Designing a minibinder for a penicillinase repressor

A tryptophan on one of the target's helices sits amid a stretch of hydrophobic side chains, with charged residues around the edges. The target is a penicillinase repressor from Cellvibrionales, and the binder is an 80-residue design that meets it with three helices. All structures and binding outcomes here are computed, not measured.

Target sequence: MANTKLPELSKAEFSLLHVLWKKQPLSVREIHERLDNDWAYTTTKTVLDRLVSKNMLHREAMHGVNVYRPAIGRAAGLAHWVRFIADKVFELEPAEVVNLFAKRKTYNDEEIAELRALLAEDEKSRKE

Starting binder: NEDEDEDEFDEDEFEEFIKELLVFDKSFLRAIIAVLRDYVKNGEFTGDRQKKRGRRIKAFIRRLERVQKEADKEEKKAAQ

The two are predicted to dock like this:
């Protein structure tokens, strides 16, 4: 059975991904400063390293400082919601829904292309 | 009410969808509303089934707009 849901992530973990989807790569300090919450710096670092171990982030050293980037794109989350809306709200094929979103400038061409690819891959898995 | 549960968007699914969406990406909510509004404005909803679908989509849009308005209100308070 195909899993069309995002990996199971907490609200805090999604917040970190949101920061990185907007700007990457970032150090722990840069991410921490961009979070709008009451975490201690060490908490931010611990959660980031946990996300690395879950394969949700990549960590690398740049000039002696660890920086992070997302291992999963925003398009993976959008694919989940596009499928839900297509099936439950529009009663249309997901590809038709993506075309409606492609007319808007909220998402760039690369994100739209990734979205189409993810939905096409998911469609093949469901037919299996 | 059973014949509608299978084909209708139920309240529990909507609430879960909204919870996950707001945690994930508030900007996507704005895009969904805009796309749905364009679809309803430009779509053809002829016949009883399509008219019911159109009304359902419009109700869904109104619910999303309330969620967006509340999210905007919370964002404004946080900025103050």
């Amino acid at each position: 059975m195909a899993n069309t849901k995002l990996p199971e992530l907490s609200k805090a973990e999604f917040s970190l991904l949101h920061v990185l989807w907007k700007k990457q790569p970032l150090s722990v300090r840069e991410i921490h400063e961009r979070l709008d919450n009451d975490w201690a710096y060490t908490t931010t670092k611990t959660v980031l390293d946990r996300l690395v171990s879950k394969n949700m982030l990549h960590r690398e050293a740049m000039h002696g400082v660890n920086v992070y980037r997302p291992a999963i794109g925003r398009a993976a989350g959008l694919a989940h919601w596009v499928r839900f809306i297509a099936d439950k709200v529009f009663e249309l094929e997901p590809a038709e829904v993506v075309n409606l979103f492609a007319k808007r400038k909220t998402y760039n061409d690369e994100e739209i292309a990734e979205l189409r690819a993810l939905l096409a891959e998911d469609e093949k898995s469901r037919k299996e | 009410n059973e014949d509608e549960d299978e084909d209708e968007f139920d309240e529990d699914e909507f609430e879960e969808f909204i919870k996950e969406l707001l945690v994930f990406d508030k900007s996507f909510l704005r895009a969904i509303i805009a796309v749905l509004r364009d679809y309803v404005k430009n779509g053809e909803f002829t016949g009883d089934r399509q008219k019911k679908r159109g009304r359902r989509i419009k109700a869904f849009i109104r619910r999303l707009e309330r969620v967006q308005k509340e999210a905007d209100k919370e964002e404004k308070k946080a900025a103050q």

That tryptophan is the target's Trp81. Each trial swaps one or more binder residues in the reference, the best design so far, which at first is the starting binder.

1. Can you say whether p.Phe9Glu + p.Phe24Met + p.Val35Tyr tends to improve or spoil binding? Result: it is predicted to spoil it. In the reference, binder Phe9 rests on target Phe84 and Lys88, Phe24 lies among target Phe14, Trp21 and Trp81, and Val35 meets target Leu100 and Phe101. The variant has no reliable placement, so we cannot read its contacts or blame one swap.

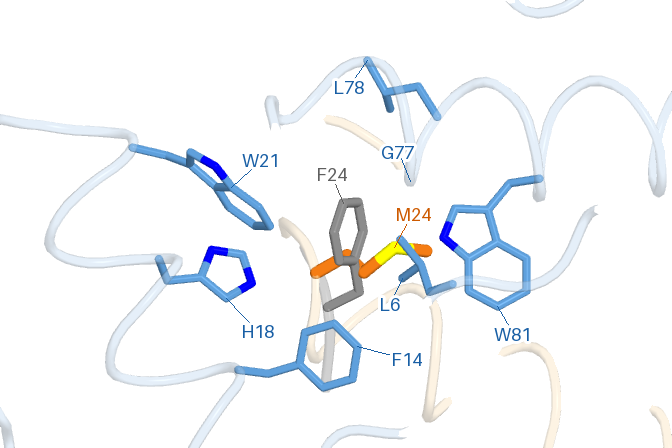
The p.Phe24Met swap, overlaid on the earlier pose near target Phe14, Trp21 and Trp81, with the old side chain gray, the new orange and target residues blue. Each close-up shows one of several predicted models, with close polar atoms joined by dashes; the text counts only contacts that most of the models share.

2. Does p.Glu13Lys + p.Asp25Phe + p.Arg53Leu sacrifice binding strength? Result: yes, predicted strength falls sharply. Binder Glu13 and Asp25 form salt bridges with target Lys88 and Arg74, while Arg53 hydrogen-bonds to the backbone of target Phe90. None of the replacement side chains can do the same, which may explain why no dependable pose emerges.

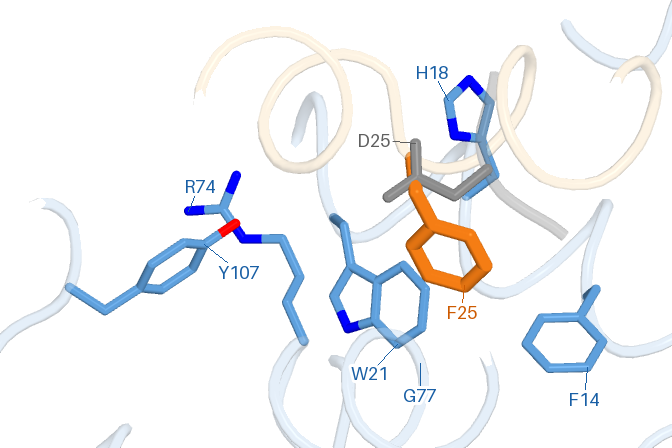
The p.Asp25Phe swap near target His18, Arg74 and Tyr107.

3. Would p.Glu20Gln + p.Ile32Leu + p.Val35Ile bind better or worse than the reference? Result: better, by prediction. In helix 1, binder Gln20 still lies against target Trp81 and adds a hydrogen bond to it. In helix 2, Leu32 keeps target Ile85 and Phe101, and the larger Ile35 keeps Leu100, Phe101 and Arg104. The fit may be snugger, though no swap earns separate credit. All three carry forward.

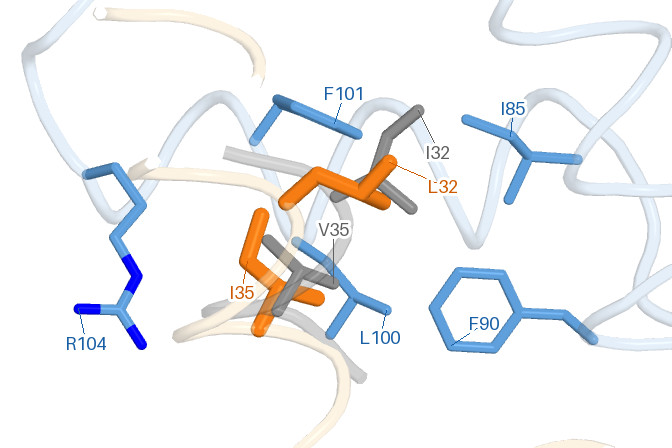
The p.Val35Ile and p.Ile32Leu swaps beside target Ile85, Leu100 and Phe101.

4. Suppose p.Phe17Ile + p.Asp25Glu + p.Leu64Ala were present: would this be a poorer binder? Result: no, it is predicted to be a better one. Binder Ile17 keeps target Trp81 and Phe84 but loses Ile85. Loop residue Glu25, one carbon longer than aspartate, preserves the salt bridge to target Arg74 and also hydrogen-bonds to Tyr107, a plausible benefit. Position 64 makes no lasting target contact either way. The three join the reference.

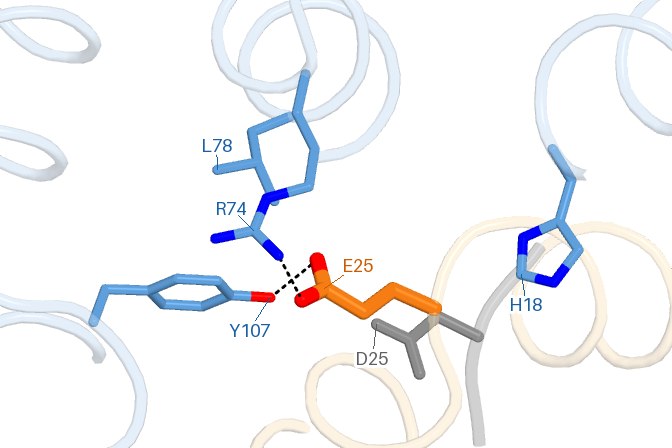
The p.Asp25Glu swap beside target Arg74 and Tyr107.

5. Does p.Val23Leu tend to improve or spoil binding? Result: the prediction is that it improves it. Binder Val23, in helix 1, only grazes target Phe14 and His18. Leucine settles against Lys11 and Phe14, and its backbone hydrogen-bonds to His18. Binder Gln20 also gains target Glu8 and a hydrogen bond to the Leu9 backbone. The longer, branched side chain seems to seat this helix better, and it stays.

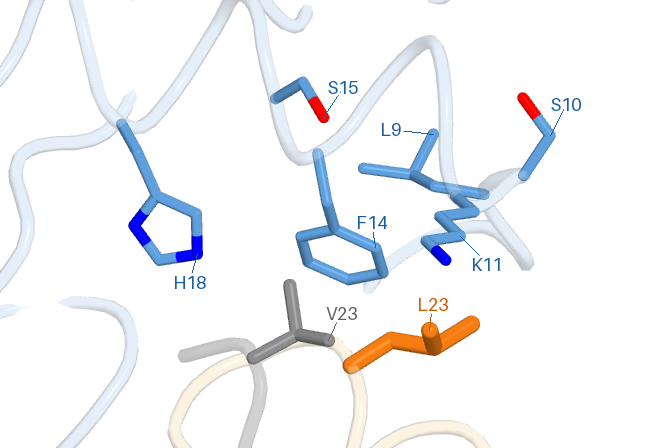
The p.Val23Leu swap beside target Lys11, Phe14 and His18.

6. Does p.Phe60Leu cost binding strength? Result: yes, a great deal of predicted strength. From helix 3, binder Phe60 covers target Ile85 and Val89; leucine reaches only Val89. Across the interface, binder Leu23 loses target Lys11, although some new contacts appear. The ring's bulk probably helps set how the whole binder sits.

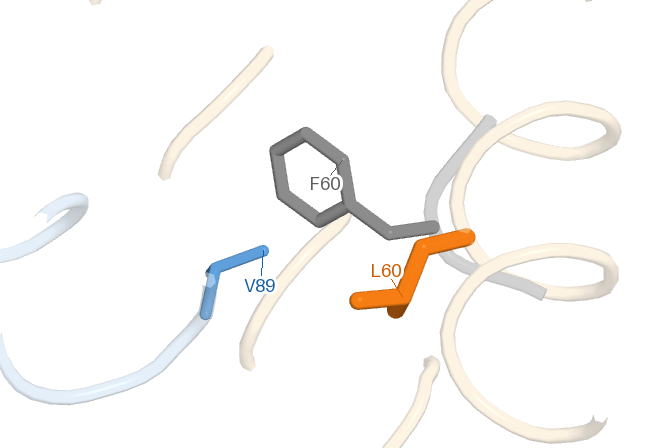
The p.Phe60Leu swap beside target Val89, with the old binder overlaid on the new pose.

7. Would p.Phe9Leu + p.Ala31Ser + p.Leu36Ala bind better or worse? Result: worse than the reference, in the model. Binder position 9 lets go of target Lys88, and Ala36 keeps Phe90 but loses Val89. Ser31 stays on target Phe101 and hydrogen-bonds to Thr106. That bond apparently fails to repay the lost packing, though the swaps cannot be separated.

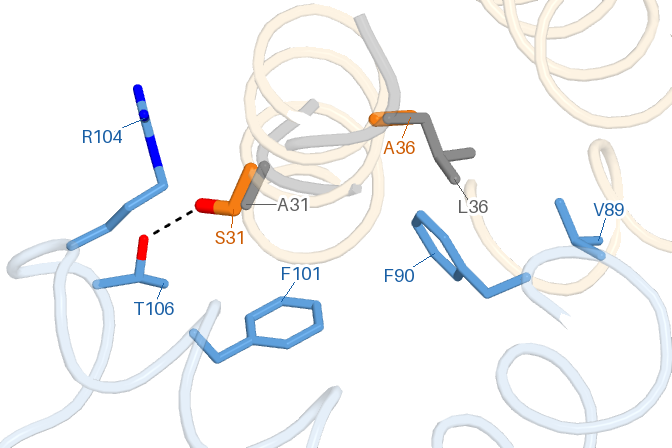
The p.Ala31Ser and p.Leu36Ala swaps near target Val89, Phe90, Phe101 and Thr106.

8. Suppose we make p.Phe24Arg + p.Leu32Phe: is the binder poorer? Result: yes, it is predicted to be much poorer. Binder Phe24 nestles among target Phe14, Trp21, Gly77, Leu78 and Trp81, and Leu32 against Ile85, Phe90 and Phe101. The variant finds no convincing pose. Burying a charge at the first site or crowding the second could each be responsible.

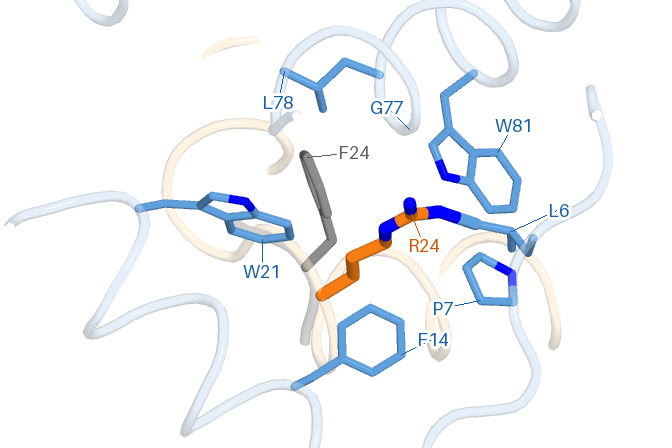
The p.Phe24Arg swap among target Phe14, Trp21, Leu78 and Trp81.

9. Can you tell whether p.Phe24Tyr + p.Ile57Lys improves or spoils binding? Result: it is predicted to spoil it badly. Binder Tyr24 retains most of phenylalanine's neighbours and adds hydrogen bonds to the target backbone at Arg74 and Leu78. Lys57 trades packing on target Val89 for contact with Phe90 and a salt bridge to Glu91. Meanwhile binder Gln20 loses target Glu8 and Leu9. New polar bonds may be poor payment for disturbing hydrophobic contacts.

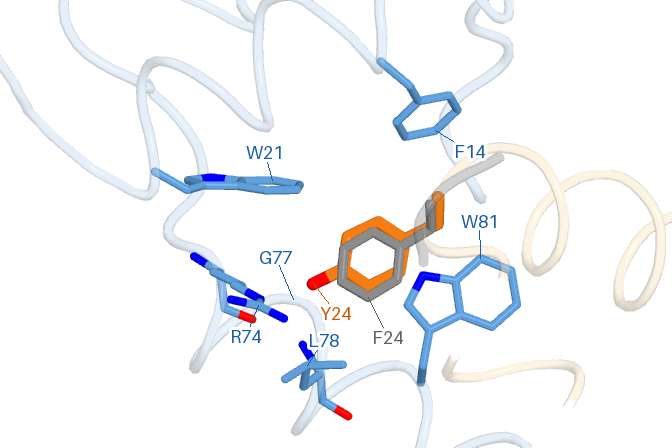
The p.Phe24Tyr swap among target Trp21, Arg74, Leu78 and Trp81.

10. Is strength sacrificed by p.Phe28Tyr + p.Leu36Ile + p.Ile57Leu? Result: yes, the computed loss is large. Binder Phe28, in helix 2, touches target Leu78, Trp81, Val82, Phe101 and Tyr107; tyrosine keeps only Trp81. Ile36 loses target Val89, while Leu57 adds Phe90. A hydroxyl unsuited to that hydrophobic pocket is a likely cause, but it is not tested alone.

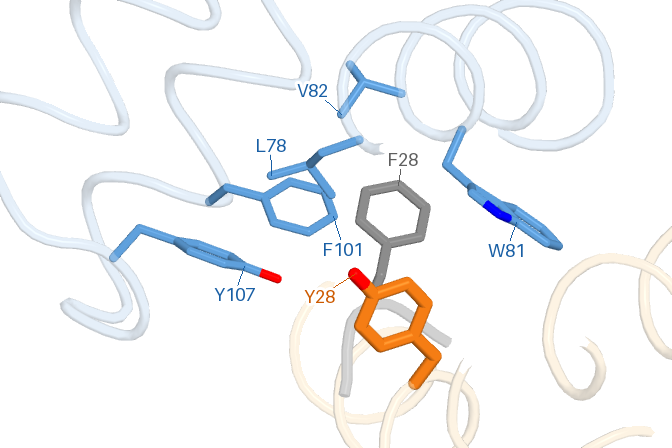
The p.Phe28Tyr swap near target Leu78, Trp81, Val82 and Phe101.

11. Would p.Phe28His alone bind better or worse than the reference? Result: far worse, by prediction. Binder His28 hydrogen-bonds to target Tyr107 and the Arg74 backbone, but abandons Trp81, Val82 and Phe101. Binder Gln20 again loses target Glu8 and Leu9. With the swap isolated, we can infer that this pocket prefers a fully nonpolar ring, which fits the tyrosine result too.

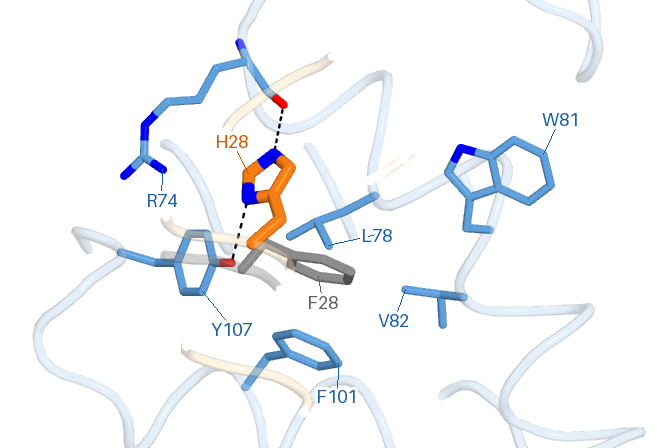
The p.Phe28His swap among target Arg74, Trp81, Phe101 and Tyr107.

12. Suppose p.Glu25Gln + p.Phe28His were present: would the binder be poorer? Result: yes, much poorer in the model. Neutral Gln25 merely leans on target Arg74, without the salt bridge or the hydrogen bond to Tyr107. Binder His28 again misses target Trp81, Val82 and Phe101. Since histidine alone brings a large drop, we learn little about the charge at position 25.

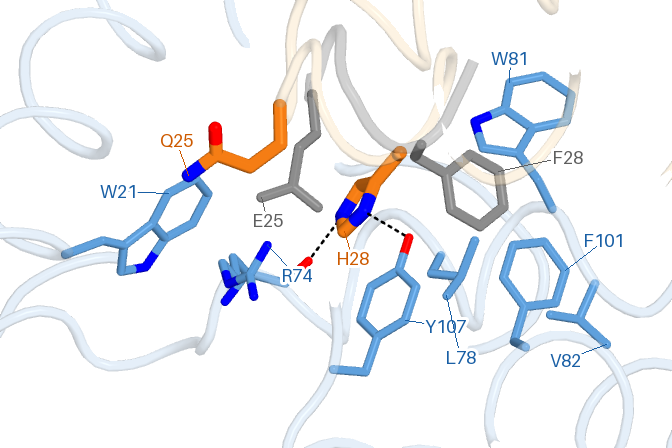
The p.Phe28His and p.Glu25Gln swaps near target Arg74, Leu78 and Tyr107.

13. Does p.Ile17Met tend to improve or spoil binding? Result: it seems to do neither, as predicted binding is about the same. Binder Met17 lies on target Trp81 and Phe84 just as isoleucine does. This surface appears to accept either hydrophobic shape. The reference keeps Ile17.

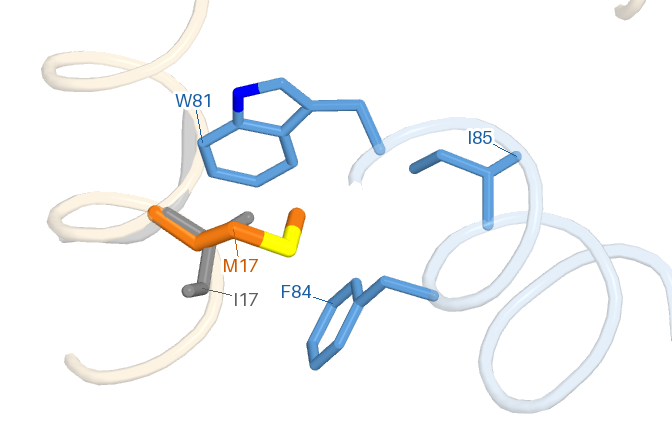
The p.Ile17Met swap beside target Trp81 and Phe84.

14. Does p.Phe9Tyr + p.Leu23Met sacrifice strength? Result: yes, predicted strength drops steeply. Binder Tyr9 does not hold target Lys88 as phenylalanine does. Met23 keeps target Lys11 but loses Phe14 and the backbone bond to His18, and binder Gln20 slips from target Glu8 and Leu9. Flexible methionine may seat helix 1 less well than leucine, though either swap could be at fault.

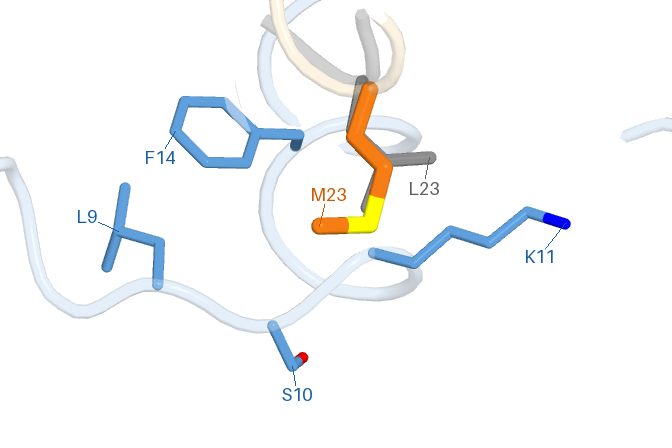
The p.Leu23Met swap near target Lys11 and Phe14.

15. Would p.Ile17Val + p.Leu23Arg + p.Leu36Phe bind better or worse? Result: it is expected to bind far worse. The shorter binder Val17 loses target Trp81. Arg23 leaves target Lys11 and Phe14 for Ser10 and the Leu9 backbone. Phe36 adds target Ile85 to its contacts, so the visible losses lie mainly along helix 1.

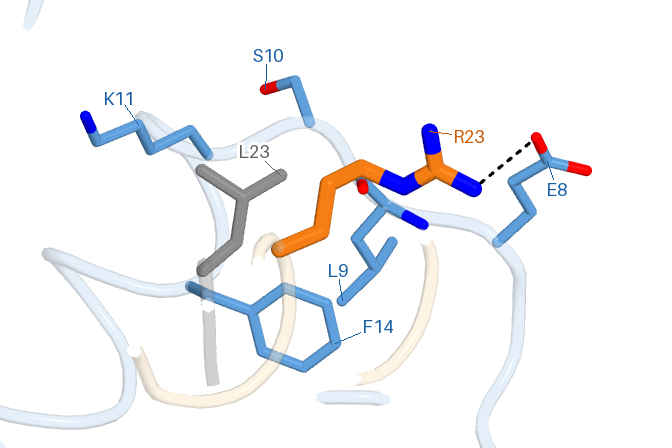
The p.Leu23Arg swap near target Leu9, Ser10, Lys11 and Phe14.

16. Suppose we introduce p.Ala31Ile: is this a poorer binder? Result: yes, predicted to be far poorer. Binder Ala31, in helix 2, fits against target Phe101 and Thr106. Isoleucine also touches Arg104 and Tyr107, while binder Glu25 stops packing on Tyr107. The added contacts do not explain the drop; perhaps the bulk wedges helix 2 against this target loop.

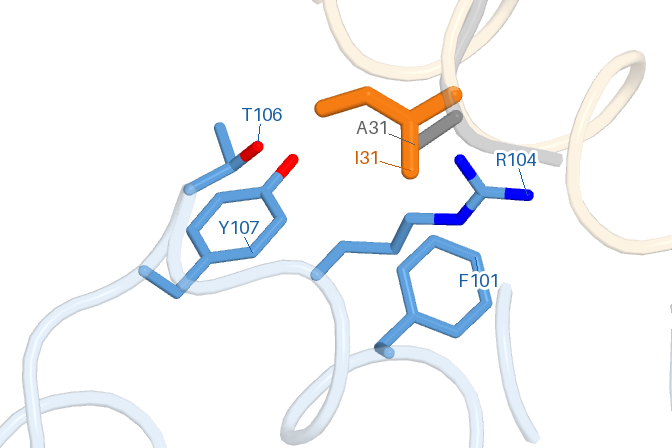
The p.Ala31Ile swap among target Phe101, Arg104, Thr106 and Tyr107.

17. Can you say whether p.Glu16Arg + p.Leu23Phe improves or spoils binding? Result: it is predicted to improve it. Binder Glu16, in helix 1, sits close to the like-charged target Glu8; arginine turns that repulsion into a salt bridge. Phe23 keeps target Lys11 and Phe14, though not the backbone bond to His18. The charge reversal is an appealing explanation, but credit belongs to the pair, and both carry forward.

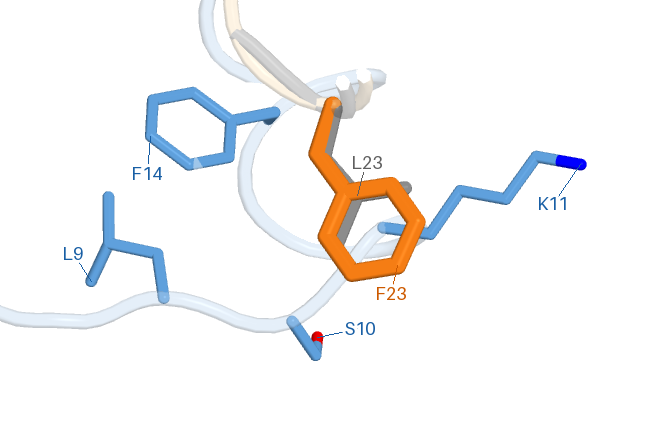
The p.Leu23Phe swap beside target Lys11 and Phe14.

18. Does p.Leu21Met + p.Phe23Lys + p.Phe24Met cost binding strength? Result: yes, predicted strength falls. Binder Met21 keeps target Trp81 and adds Ile85, but Lys23 finds no lasting partner. Met24 retains target Phe14, Trp21 and Trp81 while losing Gly77, Leu78 and the backbone bond to His18. Losing both rings probably outweighs the added packing.

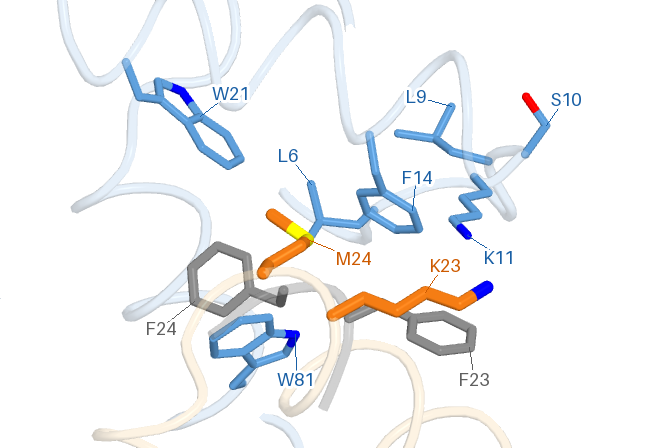
The p.Phe24Met and p.Phe23Lys swaps near target Lys11, Phe14, Trp21 and Trp81.

The best design is the one from trial 17. It has a confidently modelled interface and is predicted to bind far better than the start, from which it differs by p.Glu16Arg + p.Phe17Ile + p.Glu20Gln + p.Val23Phe + p.Asp25Glu + p.Ile32Leu + p.Val35Ile + p.Leu64Ala.

Final binder: NEDEDEDEFDEDEFERIIKQLLFFEKSFLRALIAILRDYVKNGEFTGDRQKKRGRRIKAFIRRAERVQKEADKEEKKAAQ

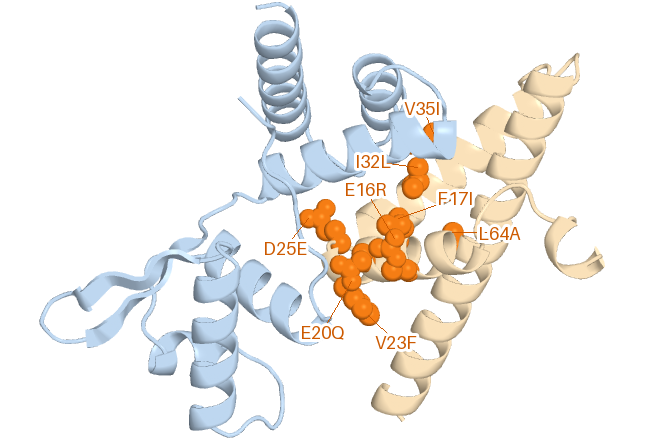
The final complex, with the target pale blue, the binder pale orange and the side chains that differ from the start as orange spheres.

So what does this target want? The predictions favor a hydrophobic centre, with binder Phe24 and Phe28 both against target Trp81 and Phe60 over Val89. Single swaps support Phe28 and Phe60; the case for Phe24 rests on combined ones. They also favor leucine or phenylalanine at binder position 23, against target Lys11 and Phe14, and isoleucine or methionine at 17. Along helix 2, the favored design has a small alanine at 31, with Leu32, Ile35 and Leu36 covering the target's Phe90 and Phe101 patch.

At the rim, the predictions favor matched polar partners: binder Arg16 with target Glu8, Gln20 with the Leu9 backbone, and Glu25 with Arg74 and Tyr107. Binder Arg53 and Arg56 remain beside target Glu91.

They argue against polar rings at 28, bulk at 31 and shrinking Phe60 to leucine, and less directly against replacing Phe24 or placing a positive charge at 23. In these models, new hydrogen bonds seldom make up for lost hydrophobic packing.